Designing an antibody Fv against a DUF3791 domain-containing protein from Bacillota

Target sequence: MSEKEEILFMQTRLIRLAAEEWKLSMDKVLSLFKQAKVLDYIEKAYGIFHCEGDEAVLQDVEEYIDSKGLKIHA

Starting Fv: VH: QVQLVQSGAEVKKPGASVKVSCKVSGYTFTDYAIHWVRQAPGKGLEWMGGFDIIEDDIIYAQKFQGRVTMTEDTSTDTAYMELSSLRSEDTAVYYCATVDIRSRKGSELDPWGRGTLVTVSS VL: QSALTQPPSASGSPGQSVTISCTGTSSDVRNRLIISWYQQHPGKAPKLMIYEVSKRPSGVPDRFSGSKSGNTASLTVSGLQAEDEADYYCSSLPPVGYRWVFGTGTKVTVL

The site is mostly helical, with a hydrophobic patch around target Tyr41, Ala45 and Ile48 and acidic residues on either side. Binder residues carry the prefix H: (heavy) or L: (light) and are numbered sequentially along each chain; unprefixed residues belong to the target. At the start, H:Ile54 rests against Tyr41, Lys44 and Ala45, while L:Ile34, L:Leu93 and L:Tyr98 gather around Ile48. Salt bridges join H:Arg104 to Glu43, H:Lys105 to Glu6, and L:Arg32 to Glu52 and Asp60.

Every structure and outcome here is computed, with nothing measured by experiment. Each candidate makes one swap in the baseline, the best design so far, and is compared with it.

1. What does H:Gly106Asn do in CDR-H3? Predicted binding is essentially unchanged, so the starting design remains the baseline. Glycine only grazes Gly47, and asparagine does the same. The neighboring H:Lys105 gains a hydrogen bond from its backbone to His50, but this brings no clear advantage.

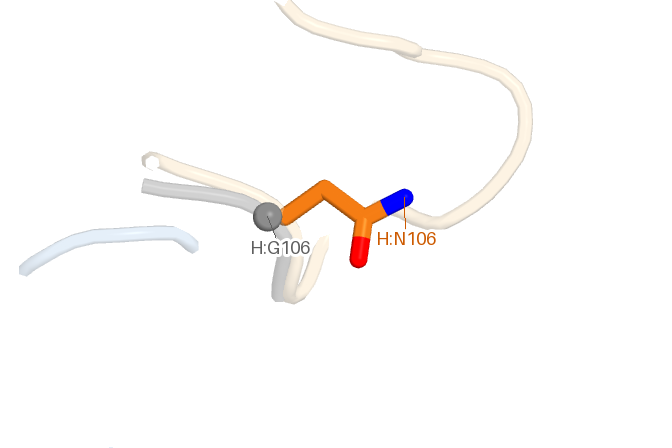
H:Gly106Asn, with the old residue in gray and the new in orange; target residues, blue in these close-ups, are too distant to appear here. Here and below, any dashes link polar atoms that lie close in one sampled model; a bond that most other predictions lack is treated as absent in the text.

2. How does L:Ile34Val fare in CDR-L1? It comes out ahead in the prediction and becomes the baseline. Isoleucine touches Ile48 and Cys51, whereas valine, one carbon smaller, keeps only Ile48. Meanwhile L:Leu33 gains contact with Glu52, and the H:Lys105 backbone bonds to His50. The smaller side chain may let its neighbors settle against the target.

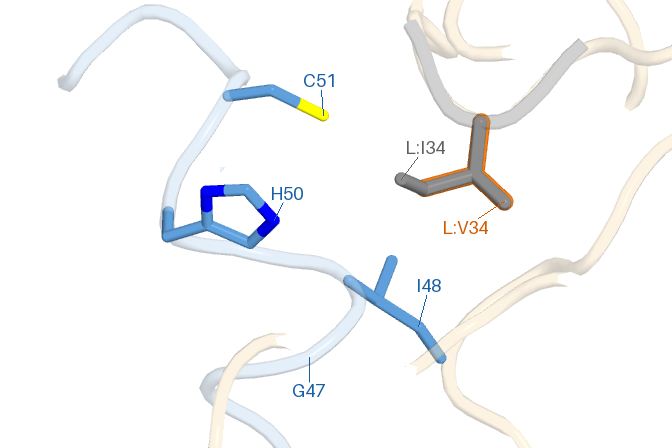
L:Ile34Val beside target Gly47, Ile48, His50 and Cys51.

3. What follows when L:Arg32Trp puts an aromatic ring in CDR-L1? Predicted binding is reduced, and the swap is dropped. Arginine forms salt bridges with Glu52 and Asp60, while tryptophan finds no lasting contact. L:Arg30 takes over the pairing with Asp60, but hydrogen bonds from H:Ser107 to Gly47 and from L:Asn31 to Gln59 disappear. This acidic surface probably suits a flexible, positive side chain better than a neutral ring.

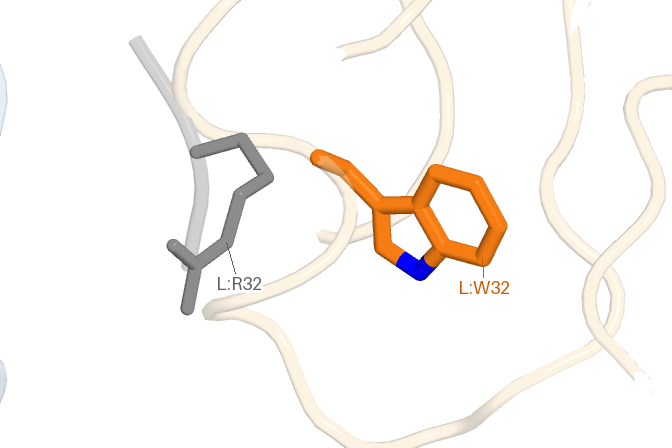
L:Arg32Trp, with the old binder overlaid on the new pose and no target residue near enough to draw.

4. What is the effect of H:Ile53Pro in CDR-H2? The candidate is inferior by the score, so isoleucine stays. Both residues merely brush Lys44. Elsewhere, H:Arg104 gains contact with Lys44, and the L:Pro95 backbone loses its hydrogen bond to Tyr41. Proline restricts the backbone and removes its amide hydrogen, so the cost may lie in the shape of the loop.

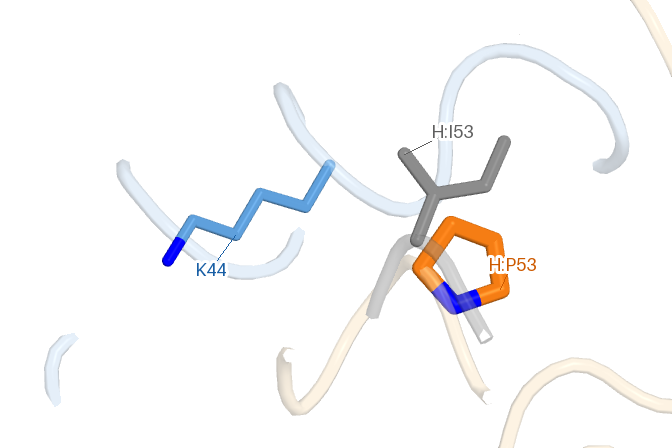
H:Ile53Pro near target Lys44.

5. How does the complex respond to L:Val53Asn in CDR-L2? The swap is predicted to stabilize it and is carried forward. Neither residue makes a persistent contact with the target. On the other chain, H:Glu55 gains a hydrogen bond to Tyr64 and a salt bridge to Lys68, while H:Arg104 loses its backbone bond to Glu3 and its contacts with Ile7 and Tyr46. L:Arg32 also reaches Ala56. The benefit seems indirect, and the contacts do not show how the swap produces it.

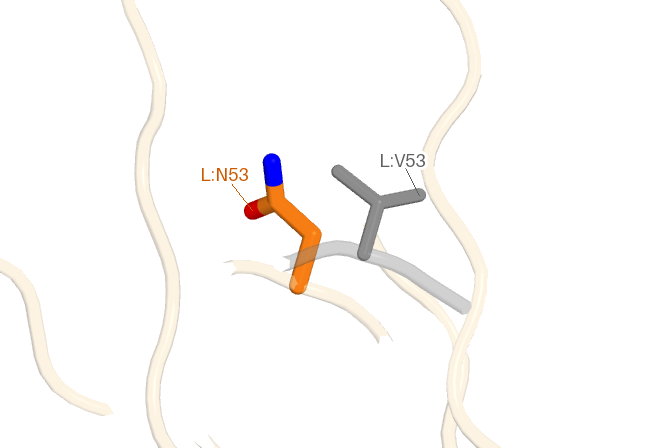
L:Val53Asn, with no target residue within drawing range.

6. What comes of H:Ile54Met in CDR-H2? It comes out behind in the prediction and is set aside. Isoleucine lies against Tyr41, Lys44 and Ala45, but methionine retains only Lys44. The pose shifts, and H:Glu55 loses its bonds to Tyr64 and Lys68, although H:Arg104 gains a salt bridge to Glu43. A compact, branched side chain appears to fit this helix surface better than a long, flexible one.

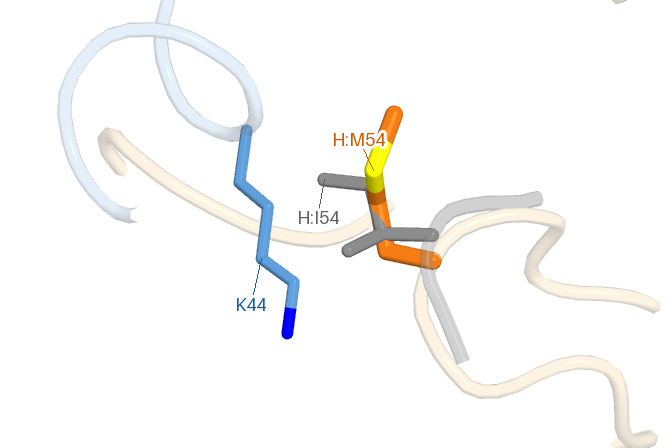
H:Ile54Met near target Lys44, with the old binder overlaid on the new pose.

7. What does a negative charge do in CDR-H3, as in H:Gly106Asp? The candidate is about level by the score, and the baseline keeps glycine. Aspartate makes fuller contact with Gly47 than glycine does, and H:Arg104 gains a salt bridge to Glu3 and a hydrogen bond to the Glu43 backbone. The cost of bringing a carboxylate toward an acidic target may offset these additions.

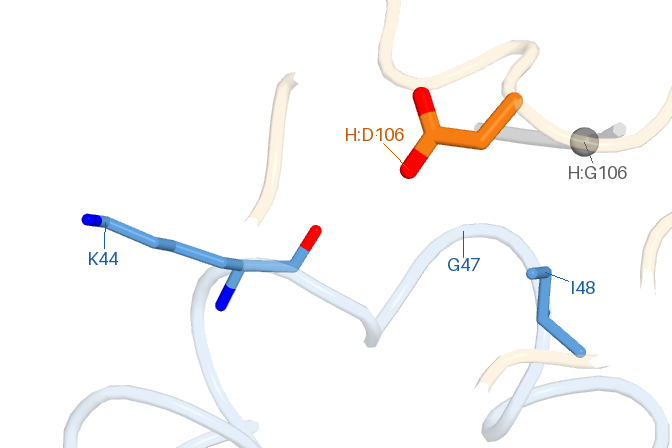
H:Gly106Asp with target Lys44, Gly47 and Ile48.

8. How does the isomer swap H:Ile54Leu compare? It is predicted to destabilize the complex and is not kept. Like methionine, leucine holds Lys44 but gives up Tyr41 and Ala45. The binder again shifts, losing the H:Glu55 bonds as well as the hydrogen bond from L:Glu52 to His50, despite some new contacts elsewhere. Both replacements are hydrophobic, which suggests that what matters is isoleucine's shape, with its branch next to the backbone.

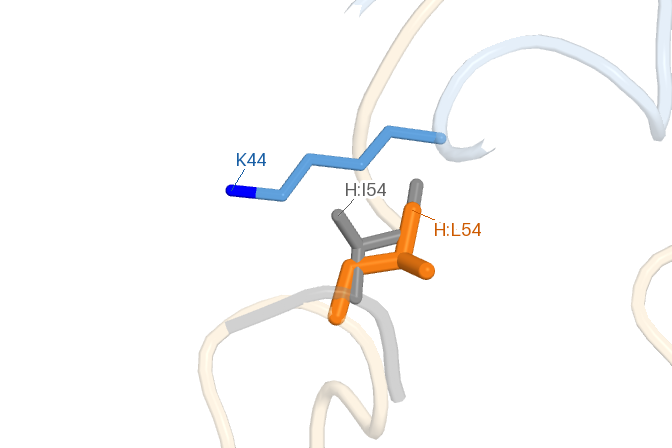
H:Ile54Leu near target Lys44, with the old binder superimposed on the new pose.

9. What happens with H:Glu55Pro in CDR-H2? Predicted binding is sharply reduced, and glutamate stays. Glutamate hydrogen-bonds to Tyr64 and pairs with Lys68, neither of which a proline side chain can do. Proline may also distort the loop. The prediction gives no reliable placement for this candidate, so its contacts cannot be described.

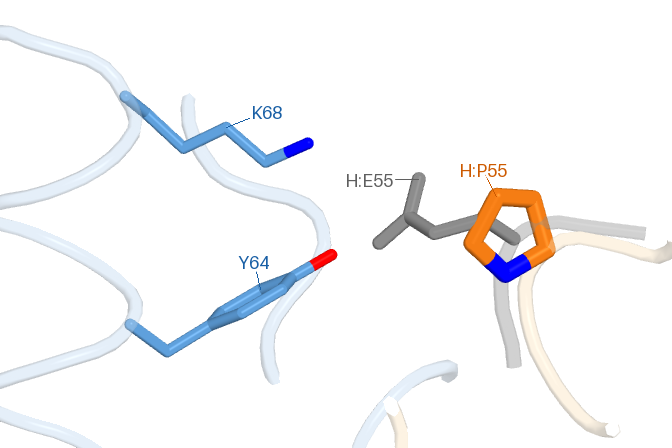
H:Glu55Pro with target Tyr64 and Lys68.

10. Where does H:Lys105Trp in CDR-H3 leave the design? It is inferior by the score, and the baseline stands. In this baseline lysine only skims Gly47, whereas tryptophan spreads across Glu3, Tyr46 and His50. H:Arg104 gains a salt bridge to Glu43, but H:Ile54 loses contact with Lys44 and Ala45. The large ring may win local packing at the expense of the CDR-H2 fit, and it also removes a positive charge near target acids.

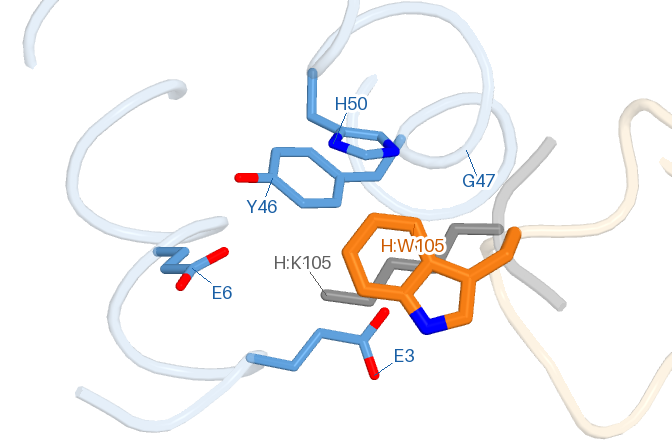
H:Lys105Trp among target Glu3, Glu6, Tyr46, Gly47 and His50.

11. What does H:Gly106Asn do on the present baseline? Predicted binding is improved, and the swap is carried forward. Asparagine, like glycine, hardly meets Gly47. The gains lie beside it: H:Ser103 and the H:Arg104 backbone hydrogen-bond to Glu3, and H:Arg104 rests against Ile7. Asparagine may favor a useful loop shape without aspartate's charge. The same swap is neutral in candidate 1, so its value seems to depend on the light-chain changes adopted since.

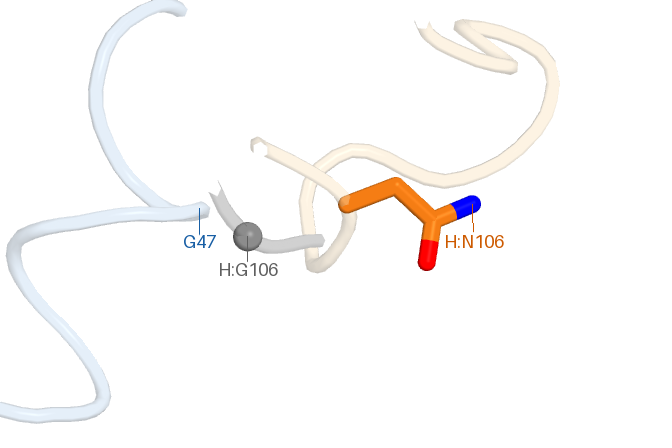
H:Gly106Asn beside target Gly47.

12. What results from L:Pro95Leu in CDR-L3? The candidate comes out far behind in the prediction, so proline is retained. Proline touches Ile48, Phe49 and Asp60, and its backbone hydrogen-bonds to Tyr41. Leucine touches Tyr41, Ala45, Ile48 and Phe49 but lacks that bond. CDR-H2 gains bonds to Lys44, while CDR-H3 loses hydrogen bonds to Glu3 and its salt bridge to Glu6. Proline's rigid ring probably sets a geometry on which the wider interface depends.

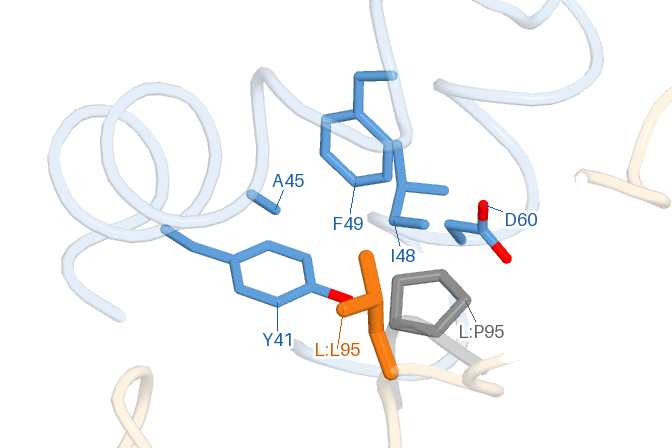
L:Pro95Leu with target Tyr41, Ala45, Ile48, Phe49 and Asp60.

13. How does L:Arg32Met fare in CDR-L1? It is predicted to destabilize the complex greatly and is discarded. Arginine now lies along Glu52, Ala56 and Asp60, forming salt bridges with Asp60 and Glu63. Methionine makes no stable contact, and the hydrogen bonds from H:Glu55 to Tyr64 and L:Pro95 to Tyr41 vanish. A new salt bridge from L:Lys68 to Glu52 does not make up the difference. With both a neutral ring and a neutral chain falling short, arginine's charged tip is the likely requirement.

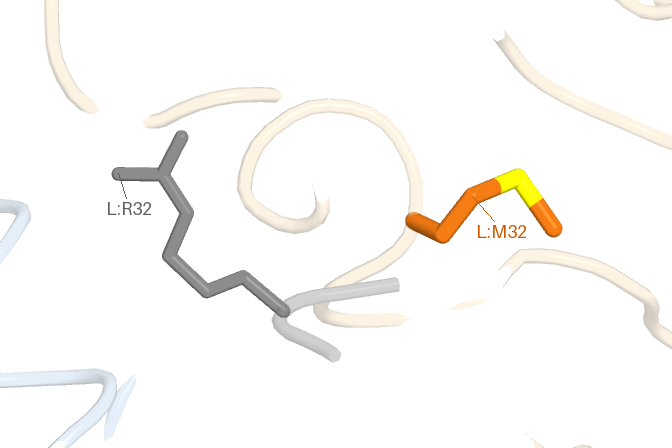
L:Arg32Met, with the old binder overlaid on the new pose and no target residue close enough to show.

14. What is the effect of H:Ser107His in CDR-H3? Predicted binding is reduced, and serine stays. Serine sits against Gly47 and hydrogen-bonds to its backbone. Histidine touches Gly47 and Ile48 but loses that bond, and the H:Ser103 and H:Arg104 hydrogen bonds to Glu3 go too. A target glycine leaves its backbone accessible, and a small hydroxyl group probably reaches it more easily than a ring.

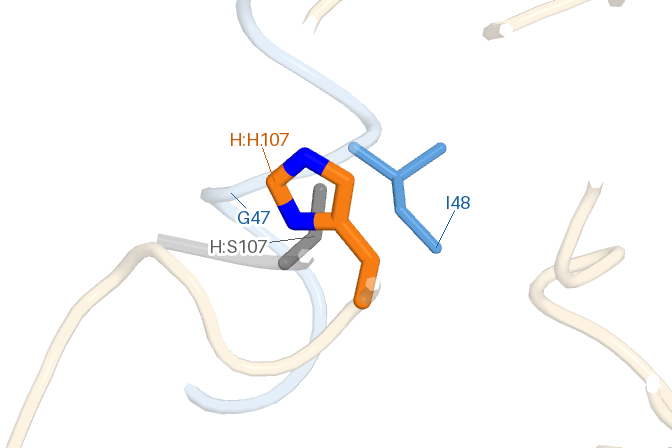
H:Ser107His beside target Gly47 and Ile48.

15. What does the charge reversal L:Glu52Lys do in CDR-L2? The candidate is far inferior by the score and is not adopted. Glutamate hydrogen-bonds to His50 and touches Cys51. Lysine touches both but makes no such bond, and the H:Lys105 backbone loses its own bond to His50. That histidine appears to need a hydrogen-bond acceptor here, which a lysine side chain cannot supply.

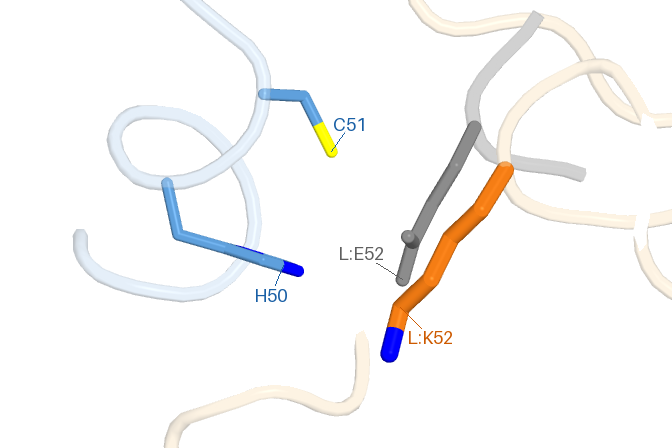
L:Glu52Lys with target His50 and Cys51.

16. How does an uncharged ring do at the same position, in L:Glu52Phe? Predicted binding is greatly reduced, leaving the baseline in place. Phenylalanine also lies against His50 and Cys51 without glutamate's hydrogen bond. Since positive and neutral replacements both cost so much, loss of the carboxylate is a likelier cause than lysine's charge alone.

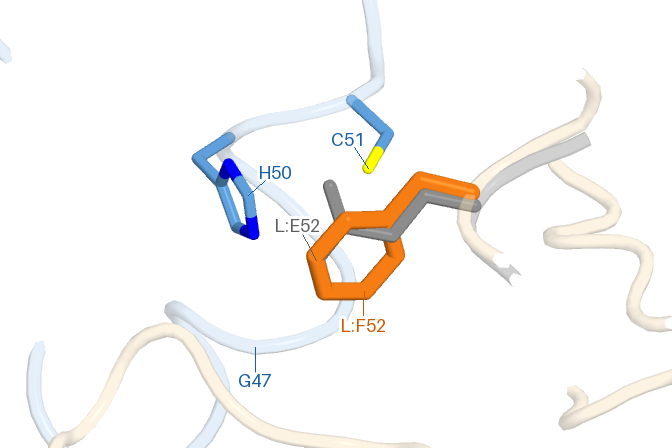
L:Glu52Phe with target Gly47, His50 and Cys51.

The best design overall is candidate 11, which carries H:Gly106Asn/L:Ile34Val/L:Val53Asn and comes out far ahead of the start in the prediction. Its interface is modelled with confidence.

Final Fv: VH: QVQLVQSGAEVKKPGASVKVSCKVSGYTFTDYAIHWVRQAPGKGLEWMGGFDIIEDDIIYAQKFQGRVTMTEDTSTDTAYMELSSLRSEDTAVYYCATVDIRSRKNSELDPWGRGTLVTVSS VL: QSALTQPPSASGSPGQSVTISCTGTSSDVRNRLVISWYQQHPGKAPKLMIYENSKRPSGVPDRFSGSKSGNTASLTVSGLQAEDEADYYCSSLPPVGYRWVFGTGTKVTVL

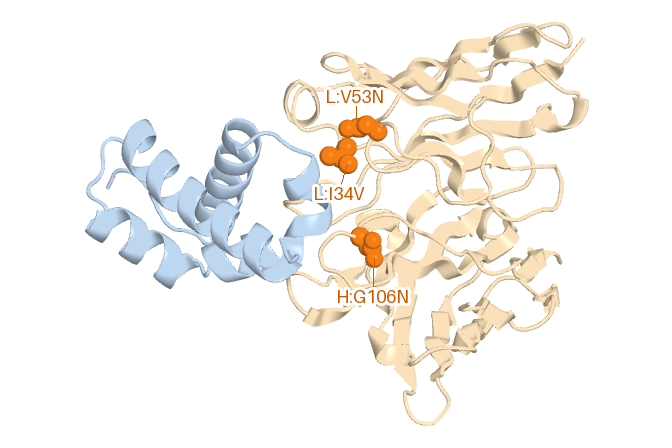
The final complex, with the target in pale blue, the binder in pale orange and the side chains of H:Gly106Asn/L:Ile34Val/L:Val53Asn as orange spheres.

Against this target, the predictions favor compact hydrophobic side chains on the central patch: isoleucine at H:54 against Tyr41, Lys44 and Ala45, and proline at L:95 against Ile48 and Phe49. Around them, they favor specific polar partners: arginine at L:32 for Asp60 and Glu63, glutamate at L:52 for His50, glutamate at H:55 for Tyr64 and Lys68, and serine at H:107 for the Gly47 backbone. H:Arg104 and H:Lys105 supply positive charge for Glu43 and Glu6, although only the lysine is tested by a swap.

The predicted gains come from modest changes beside these contacts, namely valine at L:34 and asparagine at L:53 and H:106, and they appear to act through other residues. The changes to avoid are removing the charged partners, putting proline at H:53 or H:55, altering the branching at H:54, and adding bulk at L:95, H:105 or H:107, where extra local packing comes with lost contacts elsewhere.